Our target is a selenoprotein F/M domain-containing protein from Entamoeba, and this sequence may cover just one domain of it: MILFILLFSLCLSLDSSKYFKTSIETRVVCTRGEGVSTFLEEEVKNYPMVIFMINQKTKDVMKFYNIAGDIIEELDISNYSFKQIVDALDERGFRQFYKEK

We start from an 85-residue minibinder: SPYFYFRFLANPARVIELIRLMLRRLLEEGEYSPEVAREVYEEVAEEAEDLGYSDEDIDAVFEFFSSLDDEEIRELVEDFKEEYQ

In silico complex, binder last:
């Protein structure tokens, strides 16, 4: 019994640490960073696992979720450049949907 | 609820632009009520249709304001006033 519980817990732990999807959360009032604004205007549509959310109670943030929907990482992207946003996604395994180049 | 989940057919930048237009019109009305908000939304929606915004973008604006209570909307308009100045 104890061995099966440990094996089950290990399997769940392995899957729970994987990045599954990302949210970008901004306010509609107050100046957004130029990098965040550019990413929302030009690039976010090319990322199938990135969703946009409005949250008036936070700074510009990027949250990363496991497949169970738990938040496993949060970045303050208020001062990120466009490139820094793209790089943060790339480092965590998120790829552009139409990346042909 | 302080968050608004995505509508993946909606364009985030265009939805934000319409939300800000709605906030500007609410500020111009001078006082907020649910009735004023409904009238302002109808005007913004019609203008957005004329300018070629998608139904998904326009619907997302309605859903955003519907997720907020009256006090949250008043606070948002007041915050917008500070930015506008």
């Amino acid at each position: 019994m104890i061995l099966f519980i440990l094996l089950f817990s290990l399997c769940l732990s392995l899957d729970s640490s994987k990045y599954f999807k990302t949210s970008i959360e901004t306010r509609v009032v107050c100046t957004r960073g130029e990098g965040v604004s550019t990413f929302l205007e030009e690039e976010v549509k090319n990322y199938p696992m990135v969703i946009f959310m409005i949250n008036q109670k936070t700074k510009d943030v990027m949250k990363f979720y496991n497949i169970a929907g738990d938040i496993i990482e949060e970045l303050d992207i208020s001062n990120y450049s466009f490139k820094q946003i793209v790089d943060a996604l790339d480092e965590r395994g998120f790829r552009q949907f139409y990346k042909e180049k | 609820s302080p968050y608004f989940y995505f509508r993946f057919l909606a364009n985030p930048a265009r939805v934000i632009e319409l939300i800000r237009l709605m906030l500007r019109r609410l500020l111009e009305e001078g006082e907020y009520s649910p009735e004023v908000a409904r009238e302002v939304y109808e005007e913004v929606a019609e203008e957005a249709e004329d300018l070629g915004y998608s139904d998904e973008d326009i619907d997302a604006v309605f859903e955003f304001f519907s997720s907020l209570d009256d006090e949250e909307i008043r606070e948002l308009v007041e915050d917008f006033k500070e930015e506008y100045q």

The site on the target has three parts: a strand from Ile51 to Asn55, a loop from Val28 to Arg32, and a helical face carrying Leu40, Glu41, Val44 and Lys45. The binder lays a short strand alongside the target's, while its helices cover the neighboring surface. Every structure and binding effect you will meet here is computed, and none has been measured. At each step we mutate the binder and compare the result with the template, our best design so far.

We begin with p.Pro12Tyr + p.Leu76Tyr, upon which the complex is predicted to form far less readily. In the template, Pro12 rests on target Phe52, and Leu76 on target Val28 and Val29. The variant has no reliable binding pose. Two large rings may crowd these spots, though we cannot separate their effects.

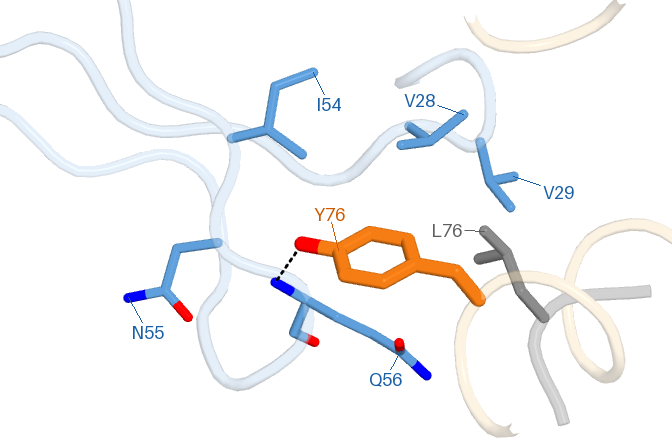
Here is p.Leu76Tyr near target Val28 and Val29, with the old side chain gray, the new one orange and target residues blue. Here and below, any dashes link polar atoms that lie close in one sampled model; the text follows the consensus of the predictions, so the two can differ.

Next, p.Pro12Ala + p.Ile19Val + p.Leu23Phe + p.Glu83Asp within the binding region strongly disfavors predicted binding, and no dependable pose emerges. Three mutations shorten side chains that touch the target: Pro12 at target Phe52, Ile19 at target Val28, and Glu83, which hydrogen-bonds to the backbone of target Cys30. Lost reach is a plausible cause, but so is extra bulk at Leu23, which only grazes the target loop.

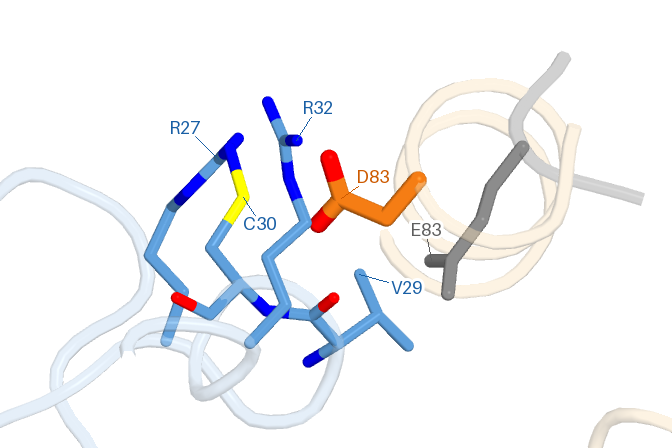
This is p.Glu83Asp beside target Val29, Cys30 and Arg32.

Incorporating p.Phe6Val is expected to boost affinity. Phe6, just past the binder's strand, simply leans on target Phe52. Valine keeps that contact, reaches target Ile54 and adds a backbone hydrogen bond with target Phe52. Presumably this compact residue, which favors extended backbones, lets the two chains pair further. The variant becomes our template.

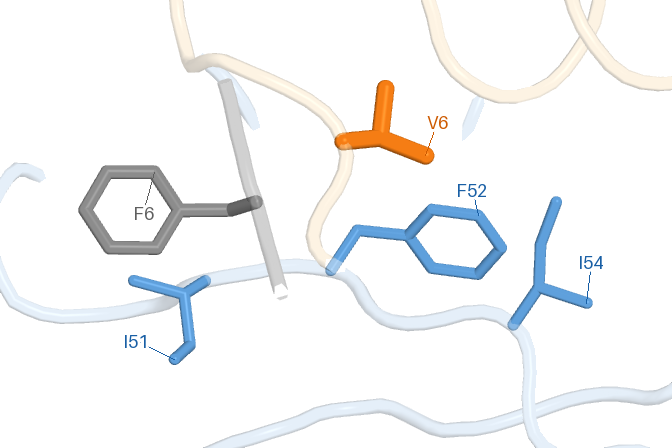
We see p.Phe6Val against target Ile51, Phe52 and Ile54.

As for p.Phe4Met + p.Arg20Leu + p.Phe64Val + p.Leu76Ala, the binder is predicted to hold the target much more loosely, with no convincing pose. The template's Phe4 and Phe64 both cover target Ile54, Leu76 covers the loop's valines, and Arg20 hydrogen-bonds to the backbone of target Val28. Removing so much nonpolar bulk may hollow out the interface.

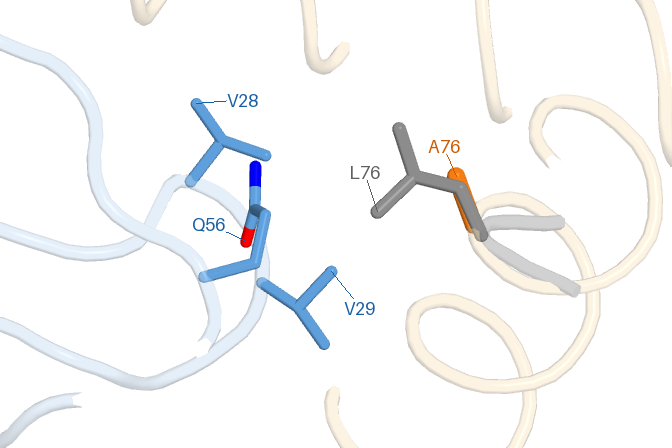
Overlaid on the template's pose, p.Leu76Ala appears near target Val28 and Val29.

Upon p.Val6Tyr + p.Phe80Ser, the modelled complex forms far less readily, and its pose is uncertain. Tyrosine puts a ring back where valine has improved the pairing with target Phe52. Phe80 only brushes target Val29, but a small polar serine could also weaken the binder's own packing.

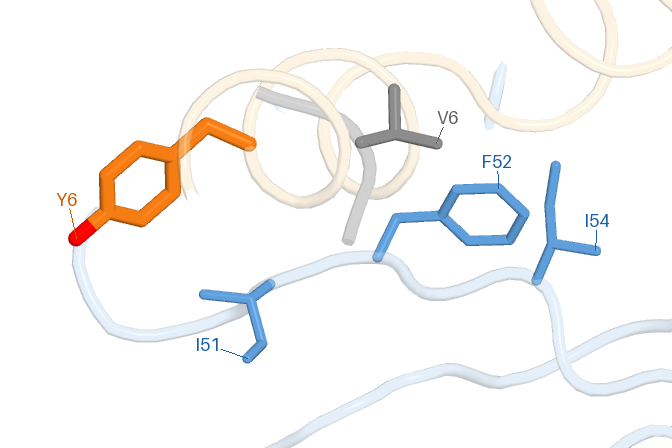
This overlay on the template's pose shows p.Val6Tyr by target Phe52 and Ile54.

The combination p.Phe4Tyr + p.Ala13Gln + p.Ile19Glu + p.Phe64Trp heavily disfavors binding in the prediction, leaving no trustworthy pose. Both of the binder's rings over target Ile54 grow, as does Ala13 beside target Glu41. Meanwhile, position 19 brings a charge to target Val28, which has no way to balance it. Any of these could contribute.

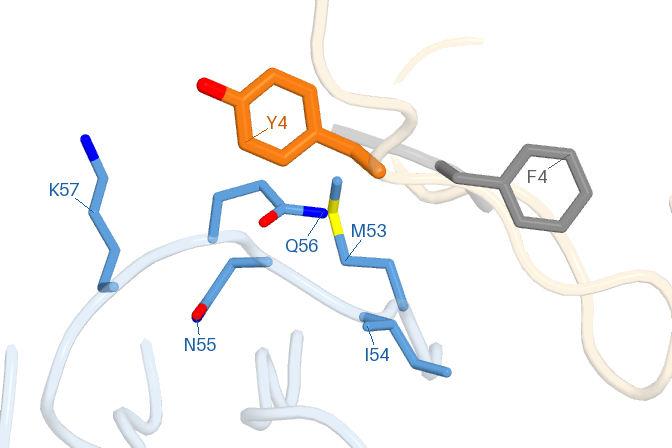
Here p.Phe4Tyr is drawn along target Met53 through Lys57.

Incorporating p.Ile19Leu + p.Arg20Lys is expected to reduce affinity sharply, and the binder finds no settled placement. Both residues face target Val28, Ile19 through packing and Arg20 through a hydrogen bond to its backbone. Lysine keeps the charge but may not reproduce that bond, while leucine branches differently from isoleucine.

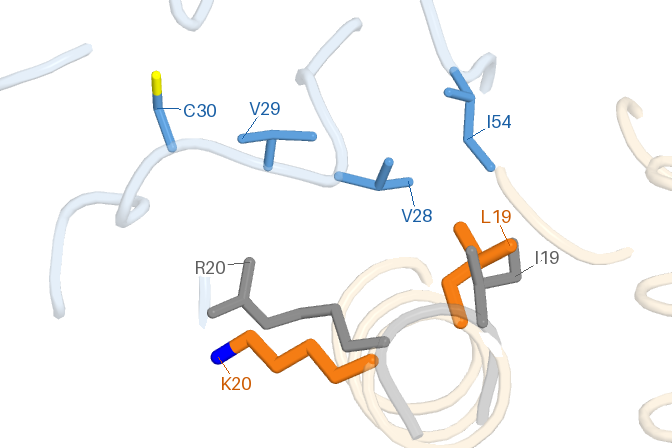
On the template's pose, p.Ile19Leu + p.Arg20Lys is shown near target Val28 and Val29.

With p.Tyr3Glu + p.Tyr5Leu + p.Val6Ile + p.Arg20Leu, predicted binding is much looser, and no clear pose results. The template's Tyr3 lies on target Glu25, Met53 and Asn55 and hydrogen-bonds to target Lys63, while Tyr5 lies on target Ile51. Rewriting most of the pairing segment may unsettle it, and Arg20's hydrogen bond goes too.

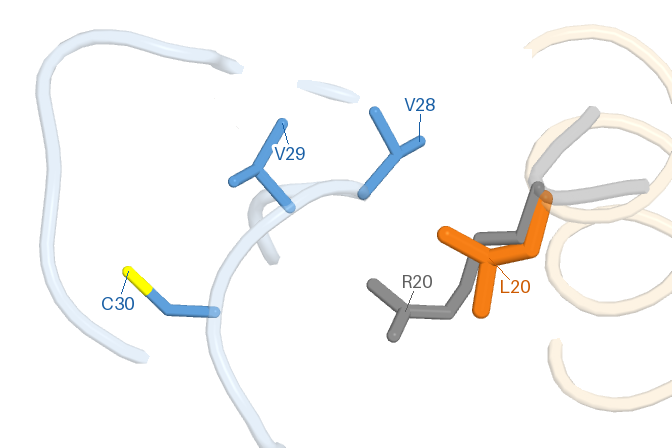
The view places p.Arg20Leu on the template's pose, by target Val28, Val29 and Cys30.

Upon p.Tyr5Glu + p.Glu17Arg, the complex is predicted to form more readily. Position 5 gives up its packing on target Ile51 and now just skims the strand. On the binder's first helix, Glu17 has no lasting contact, whereas arginine forms a salt bridge with target Glu41. That charge pairing is the likelier source of the gain, although it is not isolated. We carry both mutations forward.

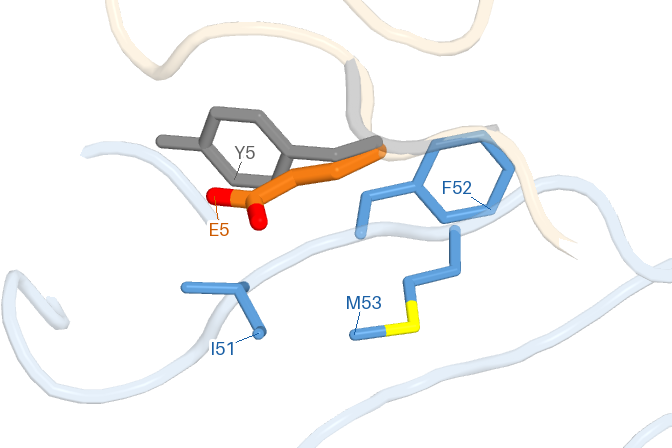
This is p.Tyr5Glu beside target Ile51, Phe52 and Met53.

Making p.Ile16Leu + p.Arg20Leu + p.Lys81Arg + p.Tyr84His favors predicted binding. Leu16 keeps isoleucine's contacts with target Arg32 and Phe52 and adds target Ile54. Leu20 trades arginine's hydrogen bond for packing on target Val28 and Val29. Positions 81 and 84 make no sustained contact before or after.

Around them, the binder's Phe64 gains target Val28, and its Glu83 gains target Val29 and a hydrogen bond to target Thr31. Its Val6 lets go of target Ile54, and its Leu76 leaves the loop. Better nonpolar coverage may explain the gain, and notice that p.Arg20Leu has already appeared in two losing combinations. All four mutations enter the template.

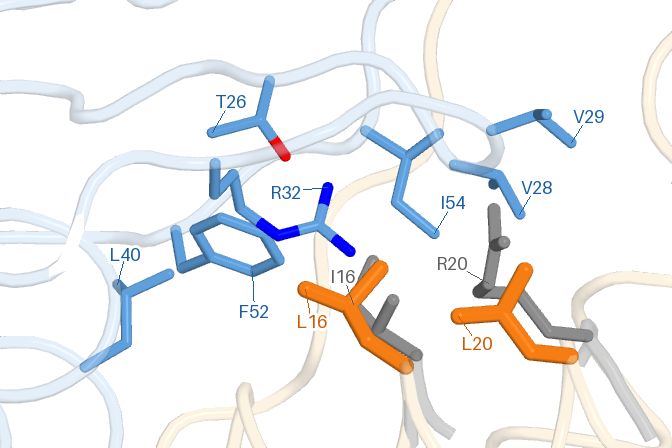
We see p.Ile16Leu + p.Arg20Leu among target Val28, Val29, Arg32, Phe52 and Ile54.

Incorporating p.Glu5Leu + p.Leu23Ile is expected to cut affinity steeply, with no reliable pose remaining. In this template Glu5 rests on target Met53, and Leu23 just brushes the target loop's valines. Such modest contacts do not explain so large a drop.

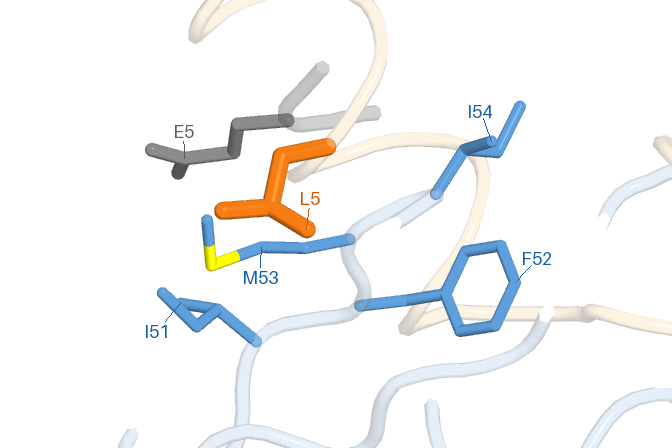
Laid onto the template's pose, p.Glu5Leu is shown by target Ile51 through Ile54.

Take p.Ile19Leu alone: the binder is predicted to bind about as well as the template. Leucine sits on target Val28 as isoleucine does, and the binder's Val6 regains target Ile54. This casts suspicion on Lys20 in the earlier pair, though the background has since changed. We keep Ile19.

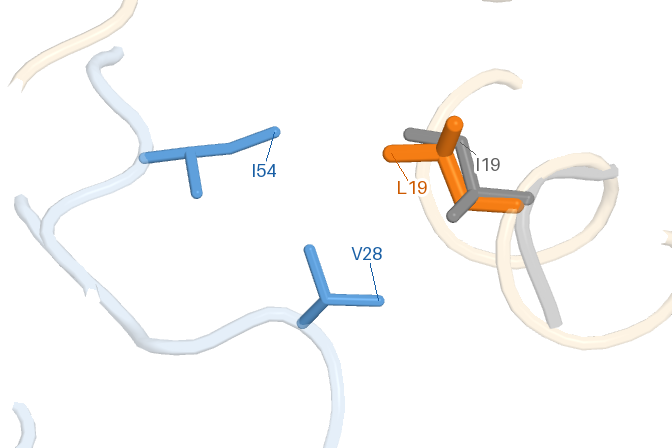
Here is p.Ile19Leu near target Val28 and Ile54.

Upon p.Phe4Tyr + p.Phe64Trp, the computed complex forms much less readily. Tyr4 retains the packing and backbone hydrogen bond with target Ile54, and Trp64 still touches target Val28 and Ile54. The binder's Glu5 picks up target Ile51, but its Leu16 loses target Ile54. The enlarged rings may be displacing a neighbor from this snug cluster.

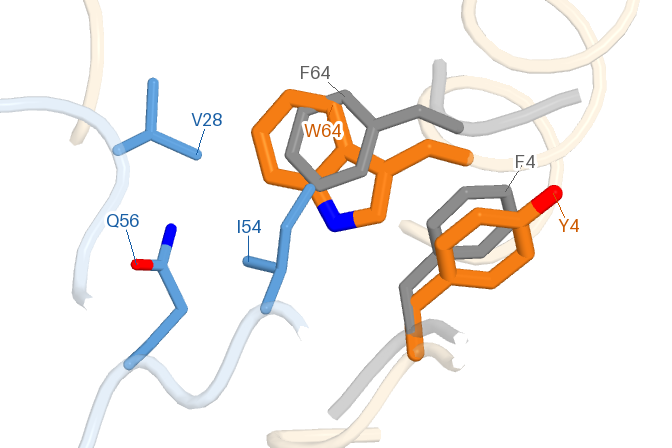
This view shows p.Phe4Tyr + p.Phe64Trp around target Val28, Ile54 and Gln56.

The set p.Pro2Asn + p.Arg25Tyr + p.Asp55Glu + p.Leu68Gln strongly disfavors modelled binding and yields no credible pose. Of these binder residues, only Pro2 steadily touches the target, meeting the backbone of Gln56 and resting on Lys57. Losing its rigidity could loosen the start of the strand, or the other mutations could disturb the binder's fold.

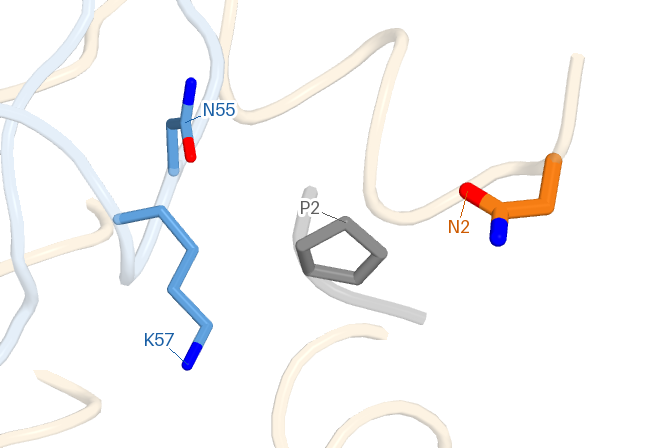
Superimposed on the template's pose, p.Pro2Asn lies near target Asn55 and Lys57.

Incorporating p.Tyr3Val + p.Asn11Ser is predicted to raise affinity. Valine touches target Met53 and Asn55, just as tyrosine does. Position 11 shifts from grazing target Leu40 and Glu41 to grazing target Lys45, while the binder's Glu5 loses target Met53 and its Ala13 loses target Leu40. The contacts offer no clear explanation, though valine's preference for strands may help. This is the new template.

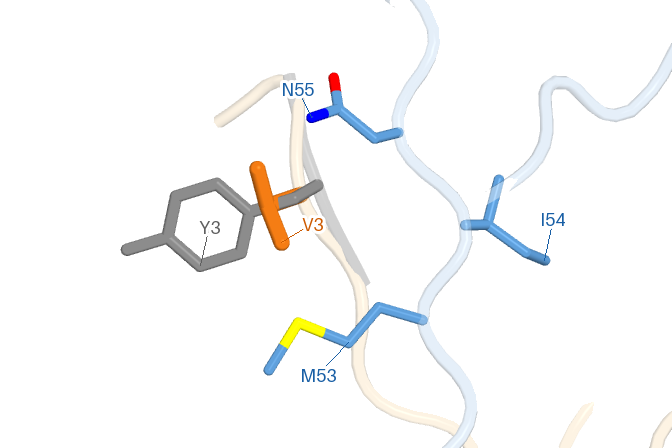
Here p.Tyr3Val faces target Met53, Ile54 and Asn55.

Turning to p.Arg17Gln + p.Phe64Trp, we get far looser predicted binding. Neutral glutamine gives up the salt bridge to target Glu41. Tryptophan keeps phenylalanine's partners, but once again the binder's Leu16 comes off target Ile54. That recurrence suggests crowding by Trp64, on top of the lost charge pair.

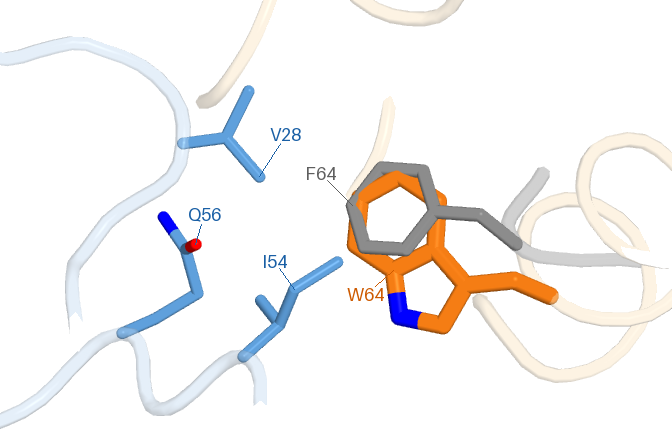
We see p.Phe64Trp with target Val28, Ile54 and Gln56.

Upon p.Phe64His + p.Glu83Tyr, the complex is expected to form far less readily, and no pose is dependable. Histidine is a smaller, more polar ring to set against target Val28 and Ile54. Tyrosine replaces the carboxylate that hydrogen-bonds to target Thr31. Either could be costly.

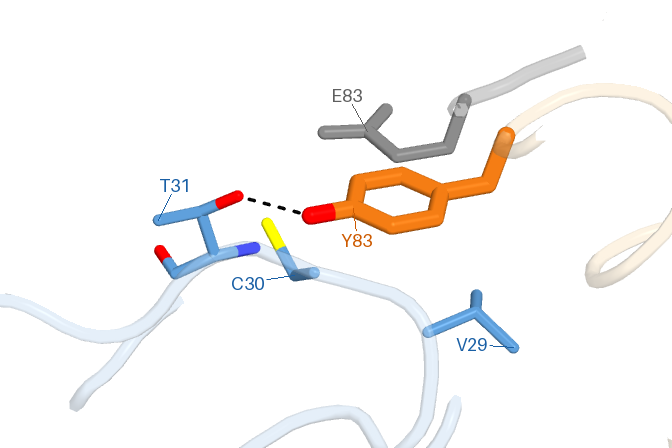
This is p.Glu83Tyr beside target Val29, Cys30 and Thr31.

Within the binding region, p.Val6Ile + p.Ala13Glu greatly disfavors predicted binding. Ile6 preserves valine's backbone bond and its packing on target Phe52 and Ile54. Glu13 gains a hydrogen bond to target Ser37, but brings a negative charge close to target Glu41, where alanine simply packs. Repulsion is the more likely culprit, though isoleucine is never tried alone.

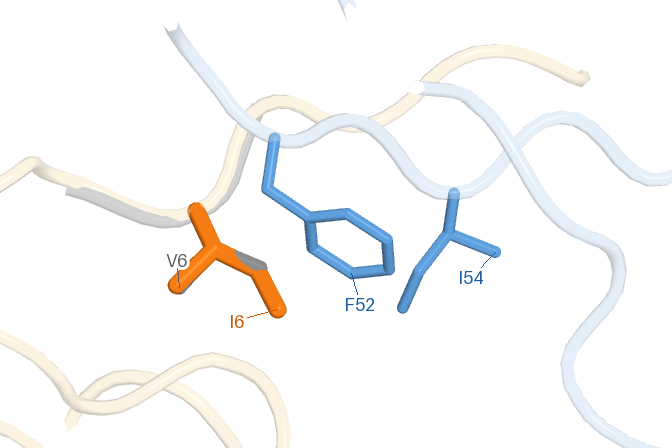
Here is p.Val6Ile against target Phe52 and Ile54.

Incorporating p.Glu5Arg + p.Phe64Tyr is predicted to leave affinity essentially unchanged. Arginine packs against target Ile51, which glutamate only skims, and tyrosine keeps phenylalanine's contacts with target Val28 and Ile54. Unless the effects cancel, position 5 tolerates either charge and position 64 has room for a hydroxyl. The template stays.

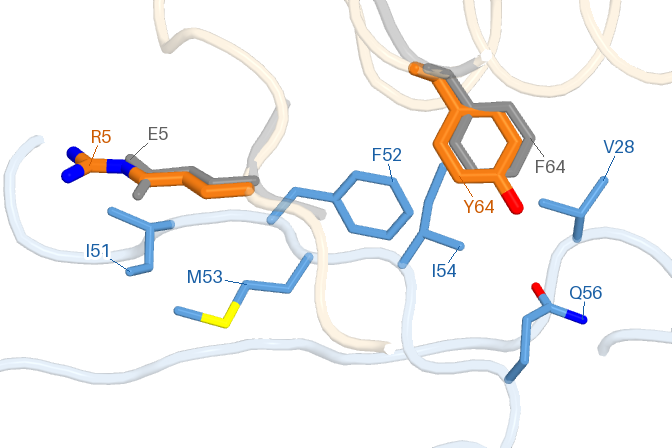
This view shows p.Glu5Arg + p.Phe64Tyr with target Val28, Ile51 and Ile54.

Our best design, then, is the template made by p.Tyr3Val + p.Asn11Ser: SPVFEVRFLASPARVLRLILLMLRRLLEEGEYSPEVAREVYEEVAEEAEDLGYSDEDIDAVFEFFSSLDDEEIRELVEDFREEHQ

It also carries p.Tyr5Glu + p.Phe6Val + p.Ile16Leu + p.Glu17Arg + p.Arg20Leu + p.Lys81Arg + p.Tyr84His. Its interface is modelled with confidence, and it is predicted to bind far better than the starting design.

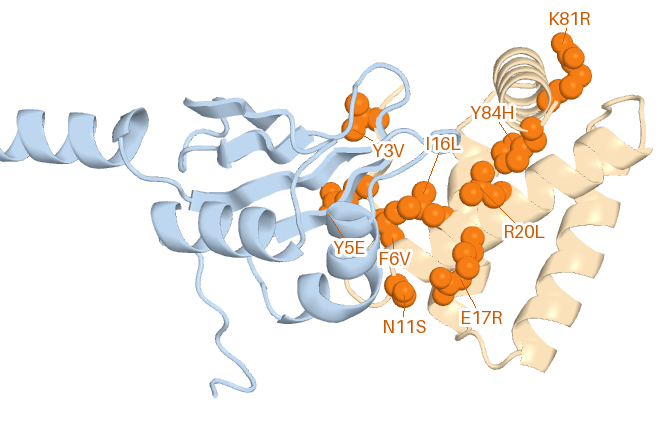
The whole final complex shows the target in pale blue, the binder in pale orange and side chains that differ from the start as orange spheres.

So what does this target want? The predictions favor a binder that pairs backbone to backbone with target Phe52 and Ile54, through Phe4 and a compact Val6, with Pro2 and Val3 alongside. Val6 is the only gain we can assign to a single mutation. They also favor closely fitted nonpolar side chains: Pro12 against target Leu40, Val44 and Phe52, Leu16 against target Phe52 and Ile54, and isoleucine or leucine at 19 with Leu20 against target Val28. Position 64 suits phenylalanine, or perhaps tyrosine, spanning target Val28 and Ile54.

At the edges, the predictions favor Arg17 opposite target Glu41, a small neutral Ala13 nearby, and Glu83 reaching target Thr31. With the caution that these lessons come from combined mutations, they argue against an acid beside target Glu41, charge at binder position 19, a ring at position 6, and tryptophan or a smaller residue at position 64.